The target is a low molecular weight protein arginine phosphatase from Cyanobacteriota.

Target sequence: MKILFVCDGNICRSPTAATFFCSILENGSIEVRSAGIYASEGQPMINKMQQTLAEYGFSVEHCSQKISSENLAWADLIFTMTRPQKFLLISMVPAIADKVYTIQEYIGHPAQDIPVPHGETLQAYRQCAEFIQRSCVLLYRELCQAGCDRNK

Starting binder sequence: SYISARLLRRINSLSYEVLELMLETGSIETLERRLRRLIRKRGKAGSEEMREIYEDMIEAYEKALAARRAAQ

This is the structural model for those sequences.
């Protein structure tokens, strides 16, 4: 199974989601990537998010990527951080409409988004990262259950 | 190509490239799963234009599946 996490810039939320989701996988049966709708190529993760992930024990080497025909076609499921990002992707690329969700809608909270960190402080980044991590745990559980449900 | 002329006129080059890649590289199981999802999306389409786009994509998946099954 191939999963693509998507945000705007691919320097904060989506690579954090990819990092946490990879950390809870039992084996190599799930492949994980991240990309950004408006990403510049080759940018590192934002410094405060790197610091935050280091507190979790992760040393993340990340280079931002923009969405492309290759990574959009590669994915079996695409998870955006927000509903506006999901809507924008589907309007830009109707071909992927069947495989795009927000993380929150897939775990049963369709009216919620994963926003950018609220402010410039390390604590704002910690709060954002904590929310992403909890969402990734629930997402993994939903994906394990969906393996038994042919309609998902 | 499994992509109809009507669909080609309605989608941009990025969407065309993605659709072509998915139709050519997907396993039978993956194509069947995506076809079921597209049928649900068609039933919930918010406009006639989007419904027709979903219909044309469904046809493309049906053709790709038929070709894959004939090759087994």

Every structure and binding outcome here comes from a computer prediction, and none has been measured in an experiment.

Q: The starting binder is the first template, the design each step is compared with. Its Leu38, in helix 3, rests against target Asp98. What does L38V do?

A: The variant is predicted to bind much more weakly, and it has no reliable position on the target. Valine is shorter and less suited to a helix, so it may fail to reach Asp98 or to support helix 3.

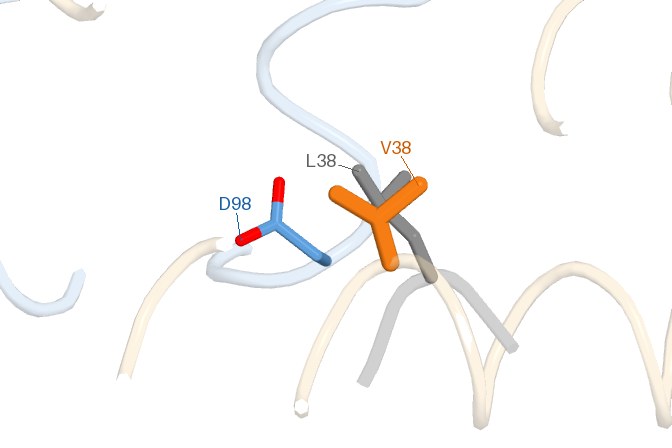
L38V beside target Asp98, with the old side chain in gray, the new one in orange and target residues in blue. Only one of the repeated predictions is pictured each time, with dashes for its possible hydrogen bonds; a bond that most other predictions lack is treated as absent in the text.

Q: Binder Leu14, in helix 2, lies against target Ser69 and Val93. How does L14G fare?

A: It is predicted to be very harmful, leaving the placement of the binder uncertain. Glycine has no side chain to cover Val93 and tends to loosen helices, and either effect could be responsible.

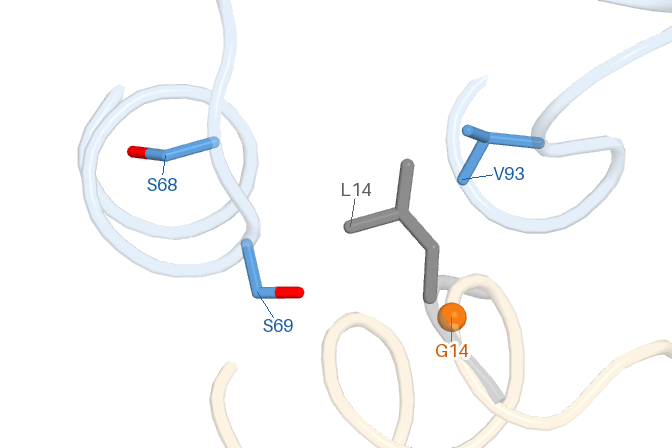
L14G with target Ser68, Ser69 and Val93.

Q: Binder Leu21, in helix 2, touches target Ser69 and Ala73. Binder Arg34, in helix 3, hydrogen bonds to the backbone of target Ala75 and lies against Asp98, near the like-charged Lys99. What follows from L21F+R34Q?

A: The pair is predicted to bind far more weakly, with no dependable docking. Phenylalanine may crowd the target helix, and glutamine lacks arginine's reach and charge, but the two effects cannot be separated.

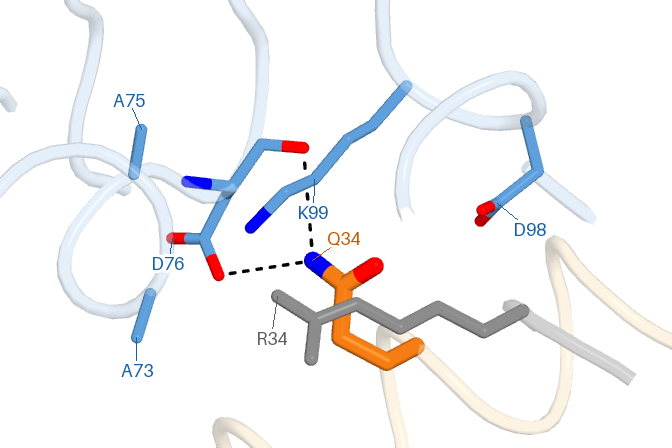
R34Q with target Ala75, Asp98 and Lys99.

Q: Binder Glu17, in helix 2, leans on target Ser69 and hydrogen bonds to it. What is the effect of E17I?

A: Binding is predicted to be much weaker, and no trustworthy arrangement emerges. Isoleucine's side chain cannot form a hydrogen bond, which probably leaves the serine without a useful partner.

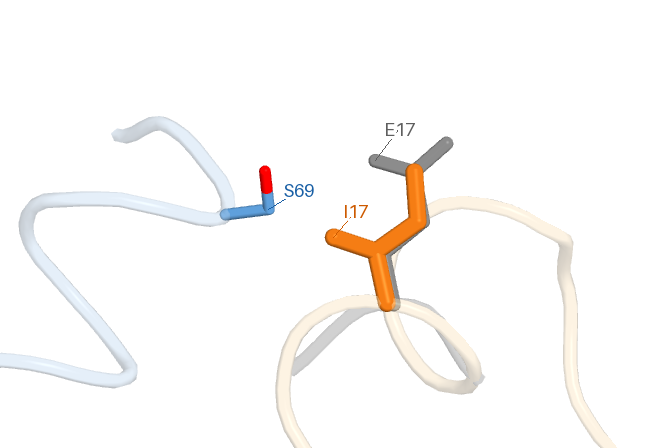
E17I near target Ser69, with the variant laid onto the earlier design's pose.

Q: Binder Leu19, in helix 2, contacts target Ala95. How does L19E turn out?

A: This change is predicted to be strongly harmful, and the binder's position becomes unclear. A charged carboxylate is likely a poor replacement for leucine against alanine's methyl group.

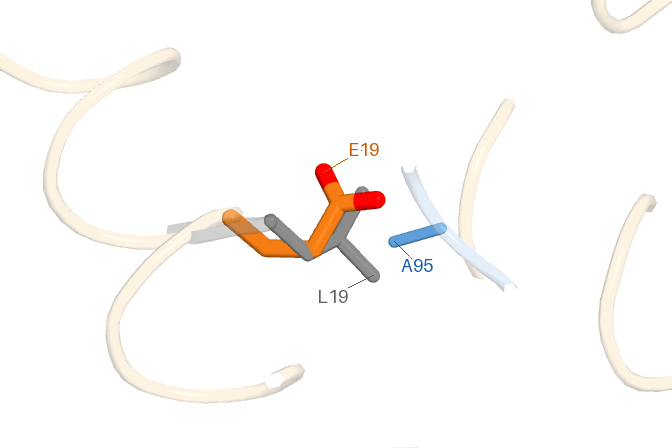
L19E with target Ala95.

Q: Binder Ser15, in helix 2, touches target Val93 and hydrogen bonds to the backbone of Ala95. Binder Leu21 meets target Ser69 and Ala73. What does S15L+L21F do?

A: The variant is predicted to bind much more weakly and lacks a convincing fit. Both changes add bulk, so crowding is plausible. Phe21 has now appeared in two losing pairs, though never alone.

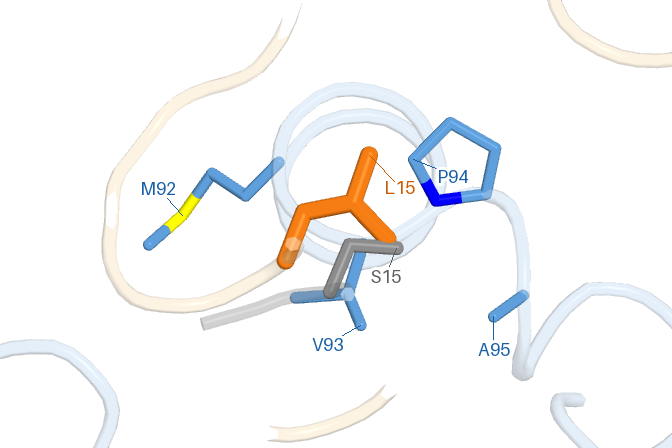
S15L with target Val93, Pro94 and Ala95.

Q: With binder Leu19 resting on target Ala95, what comes of L19F?

A: It is predicted to be harmful, though less so than glutamate, and the docking is again uncertain. Phenylalanine keeps the site nonpolar, but its rigid ring may fit less well than leucine.

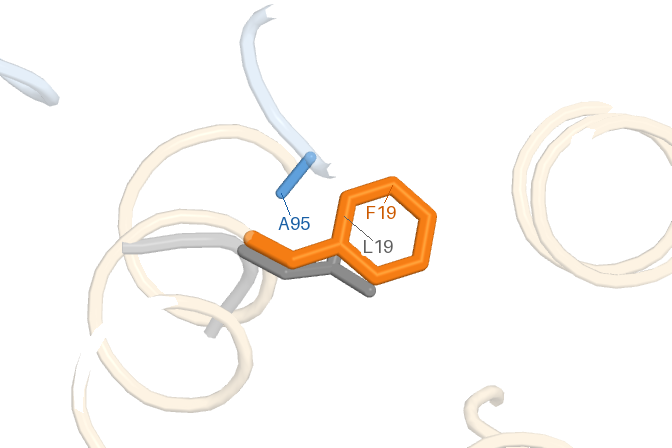
L19F with target Ala95.

Q: Binder Leu21 sits against Ser69 and Ala73 on a target helix. How does L21I fare?

A: The variant is predicted to bind more tightly and becomes the template. Ile21 touches the same residues, so the contacts do not explain the gain. Its different branching may suit these small side chains.

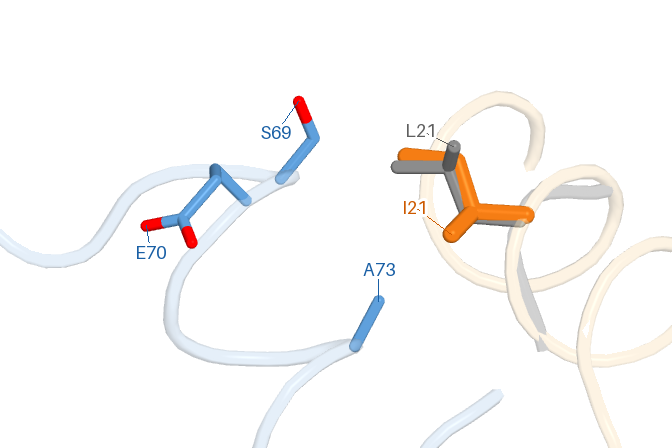
L21I with target Ser69, Glu70 and Ala73.

Q: Binder Leu19 still contacts target Ala95. What does L19I do on this template?

A: It is predicted to be very harmful, with no settled placement on the target. Isoleucine is as large and as nonpolar as leucine, so shape seems to matter here. The swap that suits position 21 does not transfer.

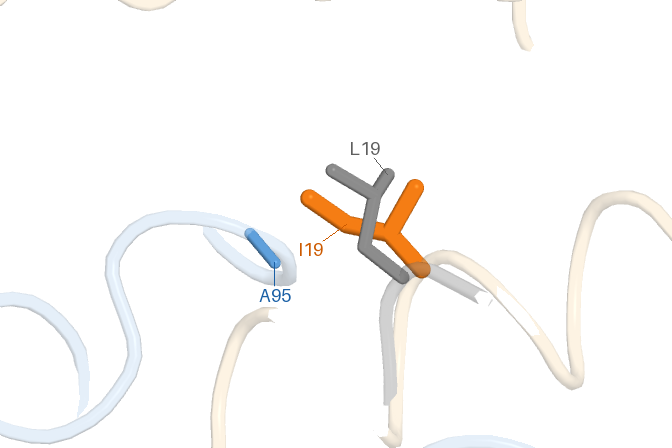
L19I with target Ala95.

Q: Binder Met22, in helix 2, lies against target Ala73 and Ala95. What is the effect of M22Q?

A: The change is predicted to be helpful and joins Ile21 in the template. Gln22 hydrogen bonds to the backbone of target Ala95 and to Lys99, while binder Met57 loses its contact with Ala95. An amide of similar length probably satisfies polar groups that methionine could not.

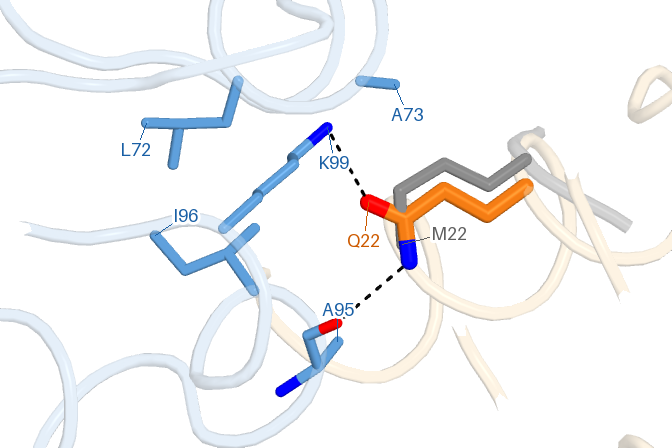
M22Q with target Ala73, Ala95 and Lys99.

Q: In this template, binder Arg34 hydrogen bonds to the backbone of target Ala95, forms a salt bridge with Asp98 and lies against the like-charged Lys99. How does R34L turn out?

A: The variant is predicted to bind far more weakly and cannot be placed with confidence. Leucine removes any repulsion from Lys99, but the lost salt bridge and hydrogen bond apparently count for more.

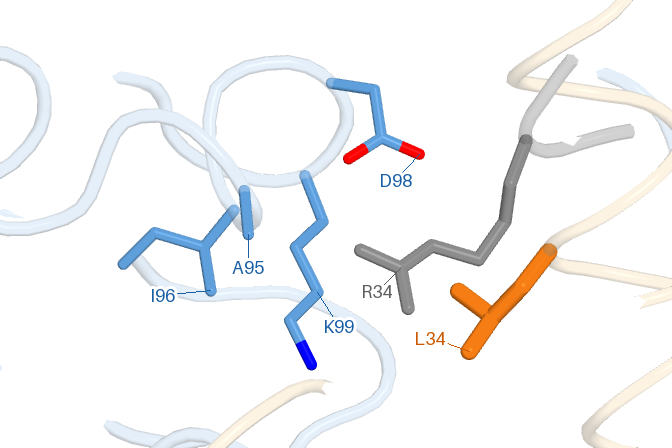
R34L with target Ala95, Asp98 and Lys99.

Q: With Gln22 in place, binder Leu19 remains against target Ala95. What does L19I do now?

A: Again it is predicted to be strongly harmful. Ile19 still touches Ala95, and binder Tyr54 and Met57 gain contacts with target Asp98 and Ala95, respectively. However, binder Leu14, Ser15 and Glu17 lose their close fit against target Ser68, Val93 and Ser69, in that order. The altered branching may shift helix 2.

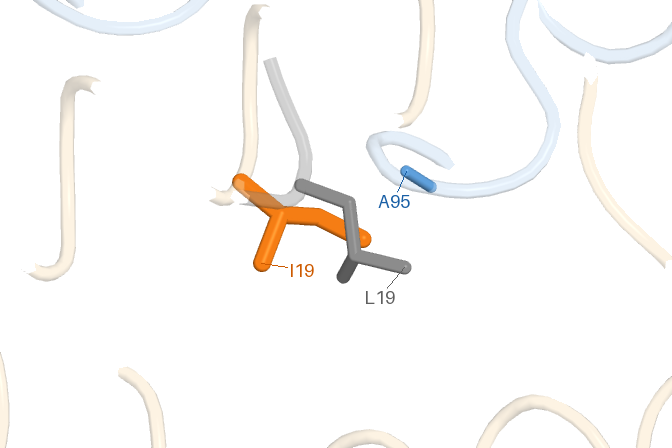
L19I with target Ala95.

Q: Binder Ser15 touches target Val93 and hydrogen bonds to the backbone of Ala95. Binder Thr25, also in helix 2, has no lasting target contact. What follows from S15A+T25K?

A: The pair is predicted to bind more tightly, and both changes enter the template. Ala15 keeps the Val93 contact without the hydrogen bond, and Lys25 makes no stable contact. Both new residues favor helices more than the old ones, which may help, but neither can be credited alone.

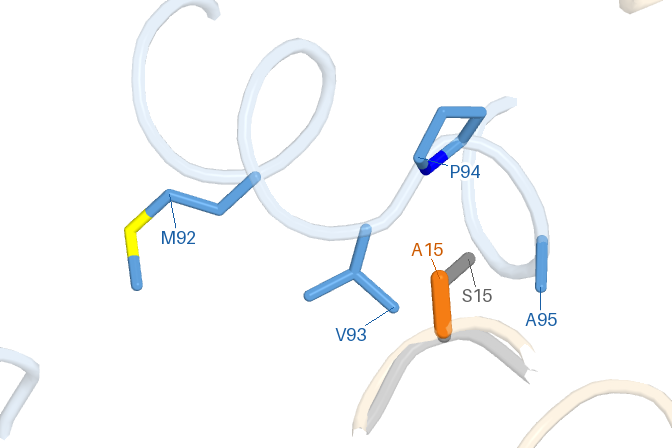
S15A with target Val93, Pro94 and Ala95.

Q: Binder Glu17 retains its contact and hydrogen bond with target Ser69. How does E17Y fare?

A: The variant is predicted to bind more weakly. Tyr17 only grazes Ser69, its hydroxyl presumably held too far out to replace the carboxylate. As with isoleucine, the missing hydrogen bond is a likely cause.

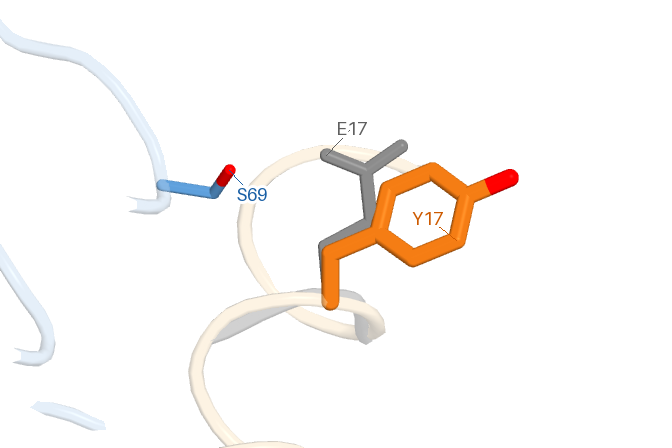
E17Y with target Ser69.

Q: Binder Ala15 touches target Val93, while binder Arg68, in helix 4, has no persistent target contact. What does A15S+R68K do?

A: The pair is predicted to be very harmful. Ser15 regains its hydrogen bond to the backbone of target Ala95, and Lys68 forms no lasting contact. Binder Ile11 gains a contact with target Pro94 and binder Arg37 a salt bridge with Asp98, while binder Ile21 and Met50 lose target Ser69 and Pro94, respectively. The binder may have shifted, and either change could be the cause. Added polar bonds evidently do not guarantee tighter predicted binding.

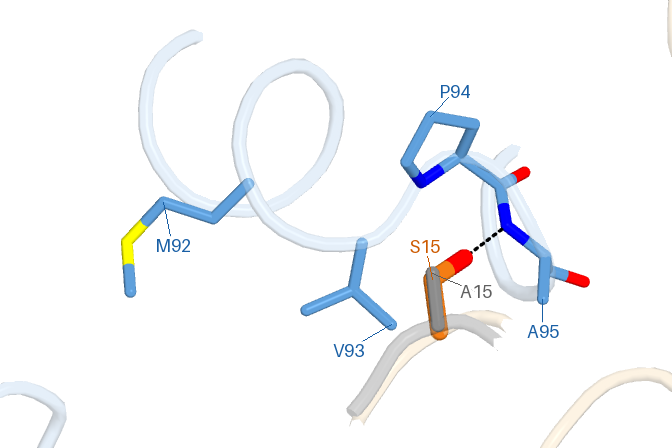
A15S with target Val93, Pro94 and Ala95.

Q: In helix 3, binder Arg33 brushes target Asn151 and Lys152, and binder Arg37 lies against target Asp98. What comes of R33H+R37L?

A: Binding is predicted to be far weaker, with no reliable docking. Losing positive charge near Asp98 is a plausible reason, although this step does not isolate either change.

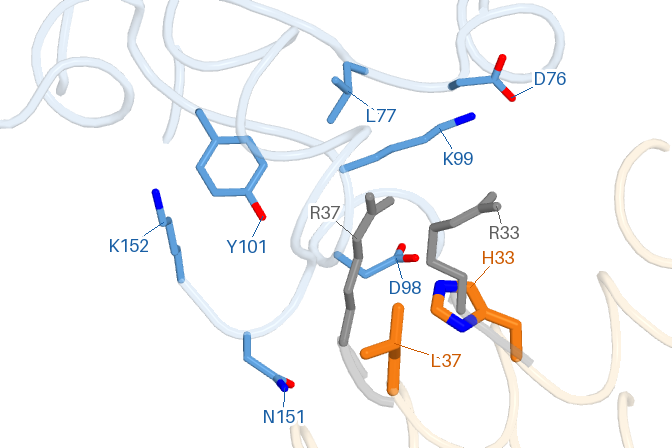
R33H+R37L with target Asp98, Asn151 and Lys152.

Q: Given that binder Arg37 contacts target Asp98, how does R37K turn out?

A: It is predicted to be strongly harmful, and the binder's placement is doubtful. Lysine keeps the charge, so the site may need arginine's reach or its broad, flat guanidinium group, which leucine also lacks.

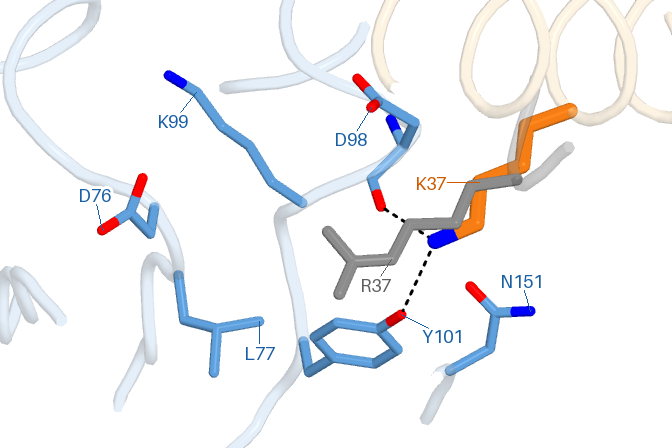
R37K with target Asp98 and Lys99.

Q: Binder Ala15 meets target Val93, and binder Tyr54, in helix 4, rests on target Ala97. What is the effect of A15Q+Y54F?

A: The variant is predicted to bind much more weakly and finds no well-defined position. Glutamine, like leucine earlier, may be too large for position 15, but the loss of tyrosine's hydroxyl could also matter.

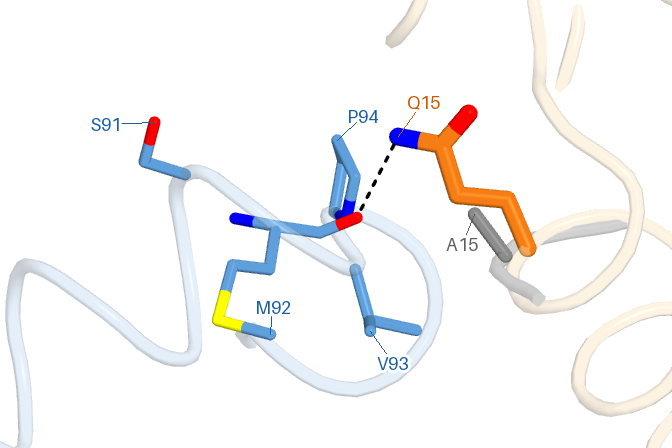
A15Q with target Met92, Val93 and Pro94.

The best design overall carries S15A+L21I+M22Q+T25K. It is predicted to bind much more tightly than the starting binder, and its interface is modelled with confidence.

Final binder sequence: SYISARLLRRINSLAYEVLEIQLEKGSIETLERRLRRLIRKRGKAGSEEMREIYEDMIEAYEKALAARRAAQ

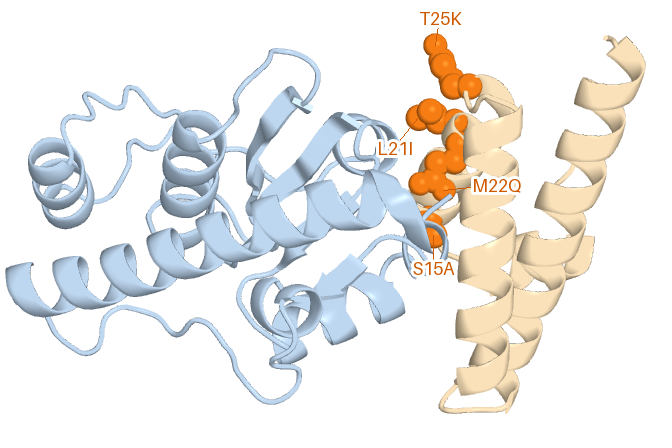
The final complex, with the target in pale blue, the binder in pale orange and the side chains that differ from the start as orange spheres.

The predictions favor a binder whose helix 2 lays closely fitting aliphatic side chains across target Ser69, Leu72, Ala73, Val93 and Ala95. Binder Val18, never varied, touches all of these, flanked by Leu14, Leu19 and Ile21. Position 15 appears to suit a small residue such as alanine, though it was only changed in pairs. The favored polar partners are binder Glu17 for target Ser69, and binder Gln22 for target Lys99 and the Ala95 backbone.

On helix 3, the predictions favor Arg34, Arg37 and leucine at 38, near target Asp98. The final model also has binder Asn12 bonding to the backbone of target Met92, binder Lys41 against target Ala97, and binder Met50, Ile53, Tyr54 and Met57 covering target Pro94, Ala95 and Ala97, though none of these is tested alone.

The predictions argue against shrinking binder Leu14 or Leu38, replacing Leu19 even with isoleucine, and giving up Glu17 or the arginines at 34 and 37. Less certainly, they also disfavor bulky side chains at binder positions 15 and 21.